The target, a putative quinol monooxygenase from Mycobacterium sp.: MAANNEVVLIAEATALPGKHDDLRHAFDILVRQTRAEEGVNAFILHEARDKPGHFMLYEVYRDQSAVEAHFATAHFGAIVKALAEFAEGGVPRLTYYTETGS

The starting binder, a nanobody (VHH): EVQLQASGGGLVQAGGSLRLSCAASGRTSSIKGMAWFRQAPGKEREFVTAIKLSDGSTSYTDSVKGRFTISRDNAKNTVYLEMNSLKPEDTAVYYCATTAVNYLVLLILESFFNYWGQGTQVTVSS

The two are predicted to dock like this:
């Protein structure tokens, strides 16, 4: 399979007031566990420089099947629960990207 | 890997009823949720209803509550949308979609759905 089957996702979430450390901790666990998945080519947590508690995950999956596998993991279930408790809106914002050919 | 065939659309007068079906085939064992979305001309696609296949729990957008019912036949990997008391504003292409996500709160979010049917047209005349 060529690299052009990769799926690129940006996931974002903002911690509720007073929940920055709780949400960060949950994301740190998610990162460690997700990097062990076979179909995950990149999974990198960022925090906005000028907006403490606003997190962004840069995610690259081998293919769509790998995205499905990630959604089925226990650690995905754990972050769903953490987001419901610690994040504004209780869910992440996901955006899919298509590589432009660079 | 998963193919979705939506059917049952058509033209109906206001106040009428339609029943849509969406059959999944292929690698269906990974499917944990199914949903209907719709797109009216000139508008963005919007959530209509979803069902979590494991326990049958459902979610509905406010404008269809009490009029639309989603149901499932897990043995056939098929969901149905019974649409009653149809209004002209229900006119849209209706899309079914599936996800591996087993959390009802996420089934309202289009971005978690991996496989999509081609859609079926529903037209409600006044």
């Amino acid at each position: 399979m060529a690299a052009n089957n990769e799926v690129v996702l940006i996931a974002e979430a903002t911690a509720l007031p007073g929940k920055h450390d709780d949400l960060r901790h949950a994301f740190d666990i998610l990162v460690r566990q997700t990097r062990a998945e076979e179909g995950v080519n990149a999974f990198i947590l960022h925090e906005a420089r000028d907006k403490p508690g606003h997190f962004m995950l840069y995610e690259v999956y081998r293919d769509q099947s790998a995205v499905e596998a990630h959604f089925a993991t226990a650690h995905f279930g754990a972050i769903v629960k953490a987001l419901a408790e610690f994040a504004e809106g209780g869910v992440p914002r996901l955006t899919y990207y298509t590589e432009t050919g660079s | 890997e998963v193919q979705l065939q939506a059917s049952g659309g058509g033209l109906v007068q206001a106040g009428g009823s339609l029943r849509l079906s969406c059959a999944a085939s292929g690698r269906t064992s990974s499917i944990k949720g199914m949903a209907w979305f719709r797109q009216a001309p000139g508008k963005e696609r919007e959530f209509v209803t979803a069902i979590k296949l494991s326990d049958g729990s459902t979610s509905y957008t406010d404008s269809v509550k009490g009029r639309f019912t989603i149901s499932r036949d897990n043995a056939k990997n098929t969901v149905y949308l019974e649409m009653n008391s149809l209004k002209p504003e229900d006119t849209a292409v209706y899309y079914c979609a599936t996800t591996a996500v087993n959390y009802l709160v996420l089934l309202i979010l289009e971005s978690f759905f991996n496989y999509w049917g081609q859609g079926t047209q529903v037209t409600v005349s006044s």

The site spans helices, a loop and a strand. The target's Phe71, Phe76, Val80, Val91, Pro92 and Leu94 form a hydrophobic patch, with Gln64, Glu68 and Tyr96 offering polar groups nearby. The nanobody covers the patch with Val101, Tyr103, Leu106, Leu109 and Phe112, all in its CDR3 loop. From the same loop, Ala100 and Tyr115 meet the target's Glu68, Ser111 its Leu94 and Tyr96, and Asn114 its Gln64.

Numbering is sequential along each chain and follows no antibody scheme. All structures and binding outcomes here come from prediction, and none has been measured. Each trial mutates the best design so far, called the reference, and is compared with it.

What does R27S/L106V/S111H do to the starting design? It gives a far poorer predicted binder. Leu106 reaches the target's Phe76, Val80 and Val91, whereas the shorter valine reaches only Val80. His111 keeps the contacts of serine, and in CDR1, Ser27 gives up a faint touch on the target's Ser65. Thinner coverage of the patch is a plausible cause, though the mutations are not tested separately.

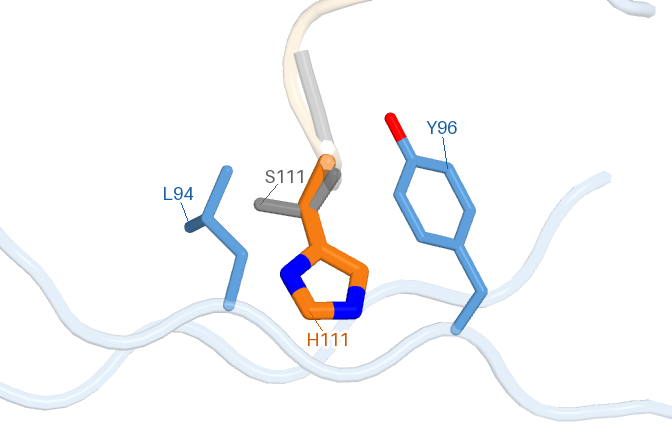
S111H beside the target's Leu94 and Tyr96, with the old side chain gray, the new one orange and target residues blue. Here and below, any dashes link polar atoms that lie close in one sampled model; the text goes by what most predictions agree on, which may be fewer bonds.

How does L106V/S111N/Y115S fare? It comes out far behind in the prediction. Val106 again touches only the target's Val80, and Ser115 loses the hydrogen bond and packing that tyrosine has with its Glu68. New hydrogen bonds, from Asn111 to the target's Leu94 backbone and from Asn114 to its Tyr96, apparently cannot make up for these losses.

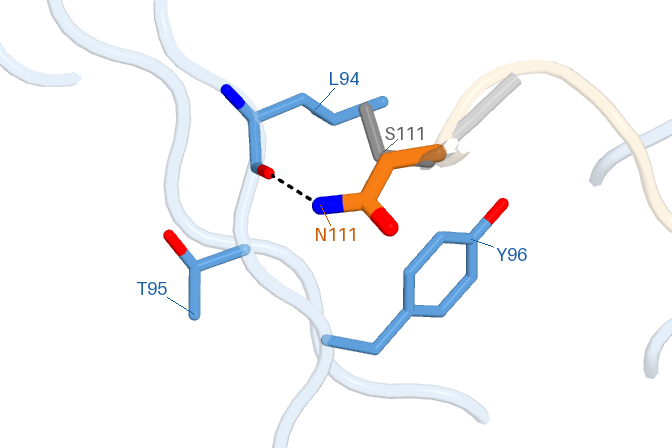
S111N with the target's Leu94, Thr95 and Tyr96.

What happens with S111W/F112W? The pair is predicted to destabilize the complex greatly. Trp112 meets the same target residues as phenylalanine: Phe71, Phe76, Pro92 and Leu94. Trp111 trades packing on the target's Tyr96 for Arg93 and adds a hydrogen bond to its Pro92 backbone. The contacts do not explain the result, although adjacent tryptophans may be hard to accommodate.

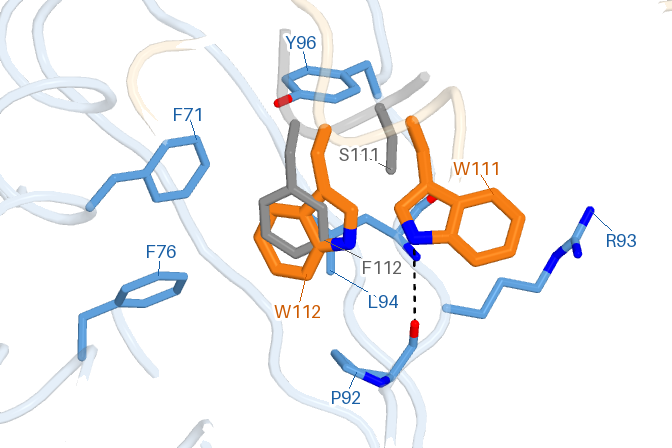
S111W/F112W among the target's Phe71, Phe76, Pro92, Arg93, Leu94 and Tyr96.

Where does I31V/Y103H land? It comes out ahead in the prediction, and both mutations enter the reference. Position 31, in CDR1, has no lasting contact with the target before or after. His103 stays against the target's Phe76 and Val80 but leaves Gly77, while the binder's Asn114 gains hydrogen bonds to the target's Gln64 and Tyr96. The smaller ring may let CDR3 settle differently, but Val31 could also contribute indirectly.

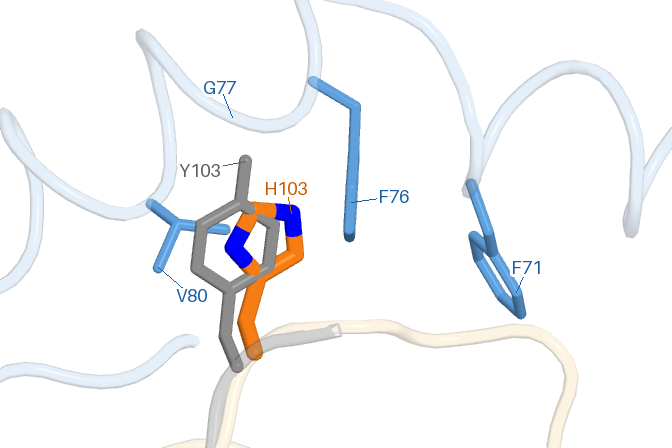
Y103H with the target's Phe71, Phe76, Gly77 and Val80.

What is the effect of V105A/L109I? The result is a poorer predicted binder. In CDR3, Val105 grazes the target's Val80 and Val91, and alanine grazes only Val91. Ile109 rests on that same valine, as leucine does. Such small differences leave the cause unclear, with lost hydrophobic surface and altered branching both possible.

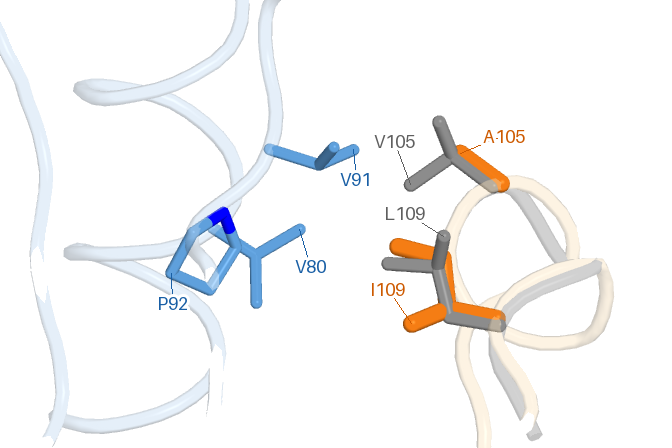
V105A/L109I near the target's Val80, Val91 and Pro92.

How does F112V/N114Q compare with the reference? It falls far behind in the prediction. Phe112 lies against the target's Phe71, Pro92 and Leu94, of which valine retains only Leu94. Gln114 still touches the target's Gln64 but lacks the hydrogen bonds that asparagine makes to Gln64 and Tyr96. Either the lost packing or the lost polar fit could matter.

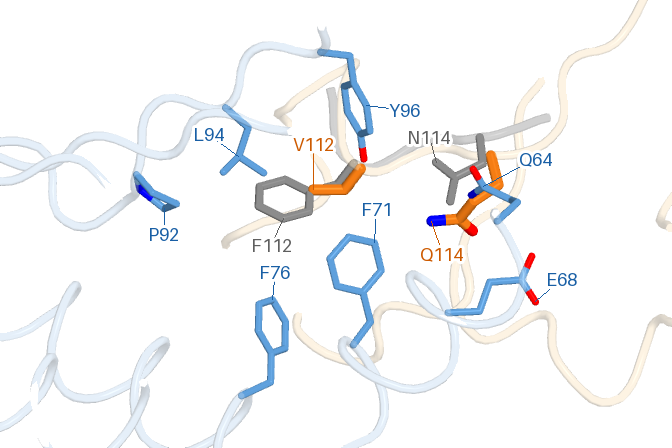
F112V/N114Q with target residues including Gln64, Phe71, Pro92, Leu94 and Tyr96.

What follows from S111Q/F112L? These mutations are predicted to destabilize the complex. Gln111 adds packing and a backbone hydrogen bond with the target's Tyr96, but Leu112 loses its Pro92, which the binder's Leu109 now touches. Hydrogen bonds from Asn114 to the target's Tyr96 and from Tyr115 to its Glu68 also disappear. Leucine may be an incomplete substitute for the flat aromatic ring.

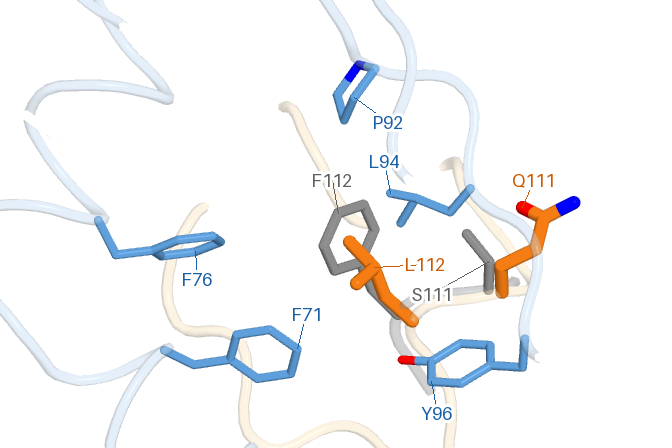
S111Q/F112L beside the target's Phe71, Phe76, Pro92, Leu94 and Tyr96.

What does R27L/L109Q/S111Y bring? It makes a much poorer predicted binder. In the reference, Arg27 forms a salt bridge with the target's Glu68, Leu109 covers its Val91 and Ser111 touches its Leu94. The variant cannot be placed reliably on the target, so its contacts are unknown. Removing a charge, making a hydrophobic contact polar and adding bulk are all possible costs.

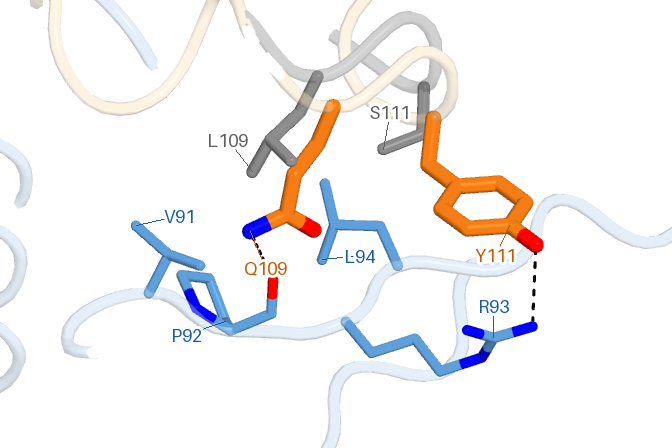
L109Q/S111Y with the target's Val91, Pro92, Arg93 and Leu94.

How does the complex respond to S57A/N114L? The pair is predicted to stabilize it, and both mutations are carried forward. Position 57, in CDR2, makes no steady contact either way. Leu114 gives up asparagine's hydrogen bonds and instead nestles against the target's Gln64, Val67 and Tyr96, while the binder's Tyr115 gains packing on the target's Glu68. This suggests that a partly polar region offers useful nonpolar surface, although N114L is not tested alone.

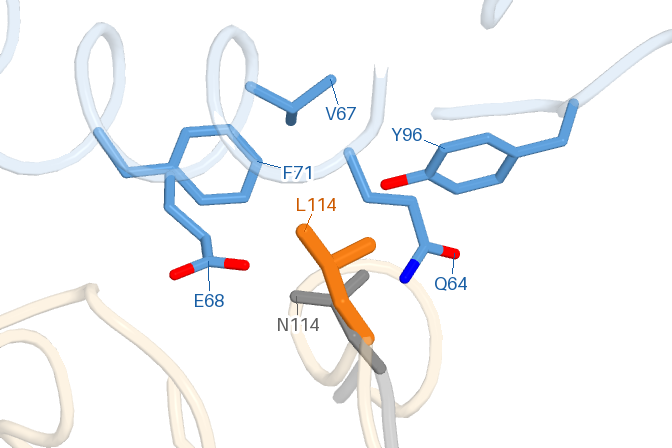
N114L among the target's Gln64, Val67, Glu68, Phe71 and Tyr96.

What comes of A100N/L106E/S111A? The design finishes far behind in the prediction. Asn100 adds a hydrogen bond to the target's Glu68 backbone and Ala111 touches its Leu94, but Glu106 loses all of leucine's contacts with the patch. The binder's His103, Phe112 and Leu114 also lose some packing. A carboxylate is costly to bury among hydrophobic groups, which makes L106E the likeliest cause.

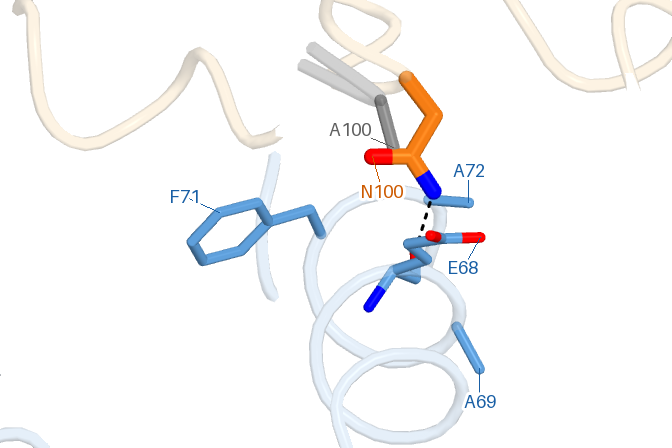
A100N with the target's Glu68, Ala69, Phe71 and Ala72.

Where does R27L/F112M stand? It is a far poorer predicted binder. Leu27 cannot keep the salt bridge to the target's Glu68, and the binder's Ser30 loses its hydrogen bond to the same residue. Met112 holds the target's Phe71, Pro92 and Leu94 but misses Phe76. Polar and aromatic contacts go together here, so their shares cannot be separated.

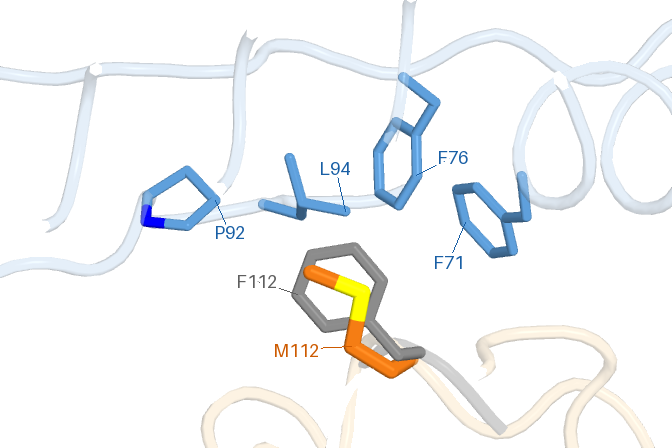
F112M beside the target's Phe71, Phe76, Pro92 and Leu94.

What does L109I/L114K change? It is predicted to destabilize the complex severely. Ile109 keeps its contact with the target's Val91, but Lys114 leaves the target's Val67 and Tyr96, retaining only Gln64. Elsewhere, the binder's Ser111 swaps its hydrogen bond to the target's Tyr96 for one to Leu94, and its Ser30 and Val101 lose contacts. A charged side chain probably suits the surface under position 114 poorly, though Ile109 may share the blame.

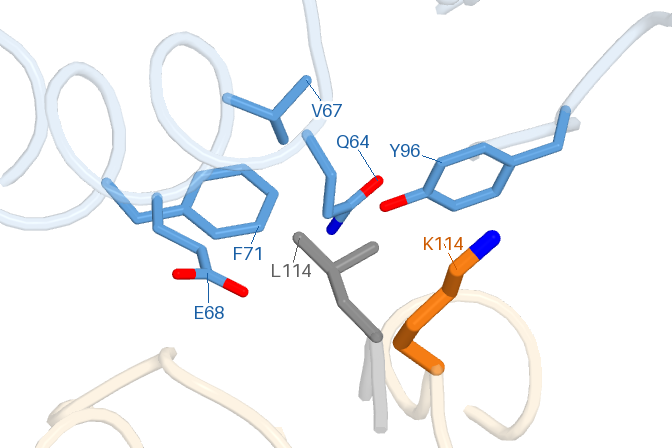
L114K with the target's Gln64, Val67, Glu68, Phe71 and Tyr96.

How does S111A/L114M/Y115L perform? It comes out behind in the prediction. Ala111 preserves the backbone hydrogen bond to the target's Tyr96, which needs no serine hydroxyl, and adds contact with its Leu94. Met114, however, no longer touches that tyrosine, and Leu115 loses hold of the target's Glu68. The losses at 114 and 115 seem the more likely explanation.

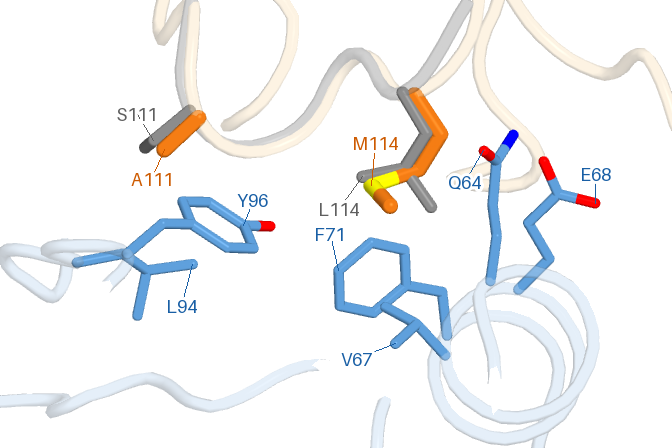
S111A/L114M with target residues including Gln64, Val67, Leu94 and Tyr96.

What is the result of V101M/H103L? A much poorer predicted binder emerges. Val101 touches the target's Phe71 and Phe76, while methionine, despite its length, touches only Phe76. His103 spans the target's Phe76 and Val80, while leucine keeps only Val80. Both replacements are hydrophobic, so shape appears to matter on this patch as well.

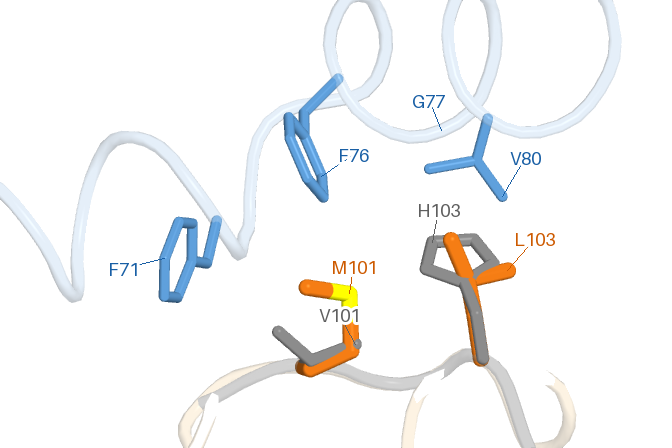
V101M/H103L against the target's Phe71, Phe76, Gly77 and Val80.

Which way does A100G/Y115R move the design? It slips behind in the prediction. Arg115 forms a salt bridge with the target's Glu68, but the binder's Arg27 and Ser30 lose their bonds to that glutamate, and Gly100 lacks the methyl group that rests on it. Val101 also leaves the target's Phe76. The new charge pair may merely displace existing interactions, and glycine may loosen the loop.

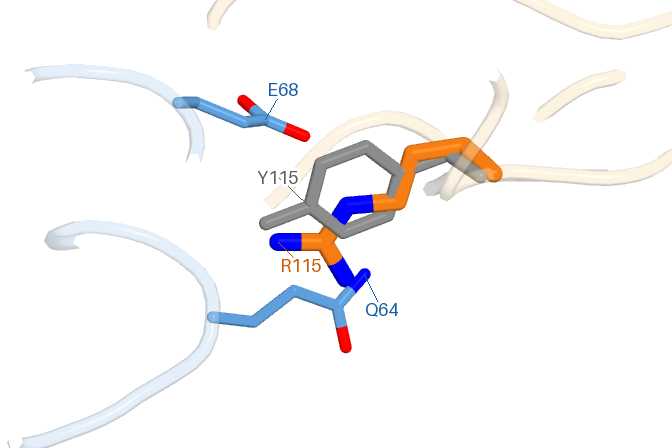
Y115R with the target's Gln64 and Glu68.

What happens with T99R/V101K? The pair is predicted to destabilize the complex greatly. In the reference, Thr99 of CDR3 brushes the target's Phe71, and Val101 sits against its Phe71 and Phe76. No trustworthy arrangement emerges for the variant, so new contacts cannot be read. Long, positively charged side chains are plausibly difficult to bury beside these rings.

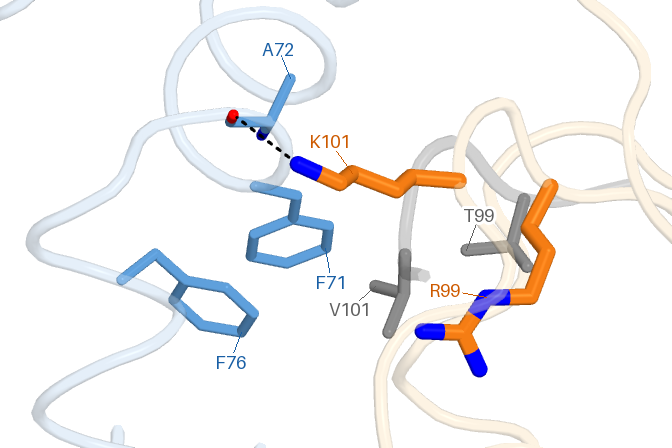
T99R/V101K near the target's Phe71, Ala72 and Phe76.

How does S30K/V105M/Y115T fare? It is a better predicted binder and becomes the reference. Met105 settles on the target's Val80 and Ala84, where valine only skims the surface. Thr115 hydrogen-bonds to the target's Gln64 in place of tyrosine's bond to Glu68. That glutamate also loses its hydrogen bond from binder position 30 and its salt bridge with Arg27. Wider hydrophobic coverage and the new bond may outweigh these losses, but no single mutation can be credited.

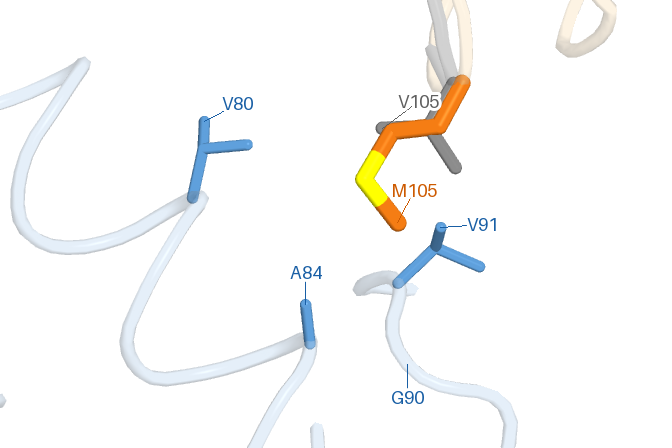
V105M with the target's Val80, Ala84, Gly90 and Val91.

What does T99V/V101W do? It comes out far behind in the prediction. Thr99 lies at the fringe of the target's Phe71 and Val101 fits against its Phe71 and Phe76, but the variant's placement is too uncertain to show what replaces these contacts. Tryptophan may be too large, which would agree with the methionine and lysine trials at 101, although each includes another mutation.

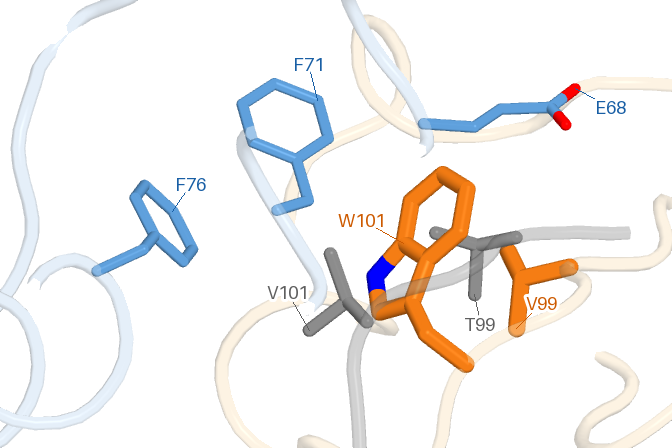
T99V/V101W near the target's Glu68, Phe71 and Phe76.

Where does A100L/H103F land? It is a poorer predicted binder. Leu100 keeps contact with the target's Glu68 and adds Ala72, and the binder's Leu114 and Thr115 also gain contacts with that glutamate. Phe103 retains the target's Val80 but exchanges Phe76 for Gly77. Losing Phe76, as leucine at 103 also does, may cost more than the added contacts return.

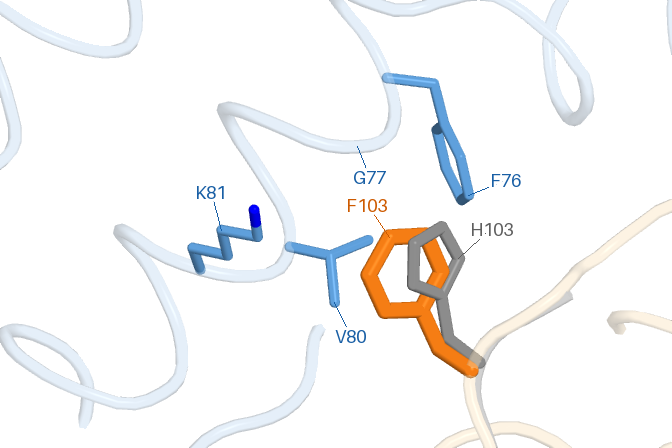
H103F beside the target's Phe76, Gly77, Val80 and Lys81.

The best design overall carries S30K/I31V/S57A/Y103H/V105M/N114L/Y115T. It is a far better predicted binder than the starting nanobody, and its interface is modelled with confidence.

Its sequence: EVQLQASGGGLVQAGGSLRLSCAASGRTSKVKGMAWFRQAPGKEREFVTAIKLSDGATSYTDSVKGRFTISRDNAKNTVYLEMNSLKPEDTAVYYCATTAVNHLMLLILESFFLTWGQGTQVTVSS

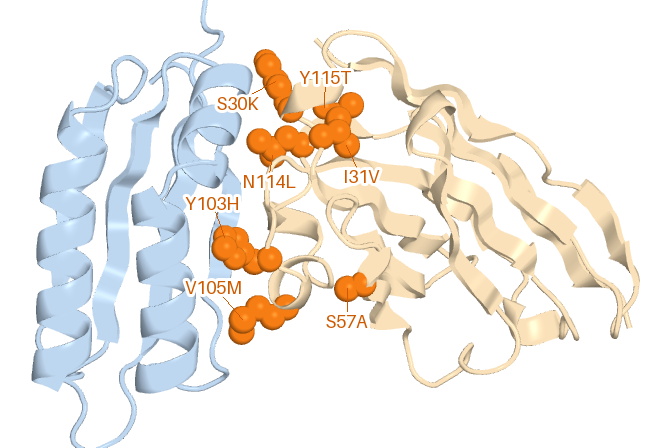
The whole final complex, with the target pale blue, the binder pale orange and side chains that differ from the start as orange spheres.

For this target, the predictions favor a CDR3 that covers the hydrophobic patch with closely fitting side chains. That means a compact Val101 on the target's Phe71 and Phe76, a small ring such as His103 on its Phe76 and Val80, and Phe112 across its Phe71, Phe76, Pro92 and Leu94. Leucines at binder positions 106 and 109 cover the target's Val91, with Leu106 also reaching Phe76 and Val80. Nonpolar side chains extend the footprint, Met105 toward the target's Ala84 and Leu114 onto its Val67 and Tyr96.

Around this core, the favored design places a small Ala100 against the target's Glu68, bonds the Ser111 backbone to its Tyr96, and bonds both Thr115 and the Leu114 backbone to its Gln64. A salt bridge to the target's Glu68 appears dispensable.

The predictions disfavor designs with charge at binder positions 101, 106 or 114, extra bulk at 101, a shorter side chain at 106, or any of the tested replacements for Leu109 and Phe112. Since the mutations come in groups, these preferences are inferences. Taken together, they favor keeping and extending well-shaped hydrophobic packing over adding polar bonds at its expense.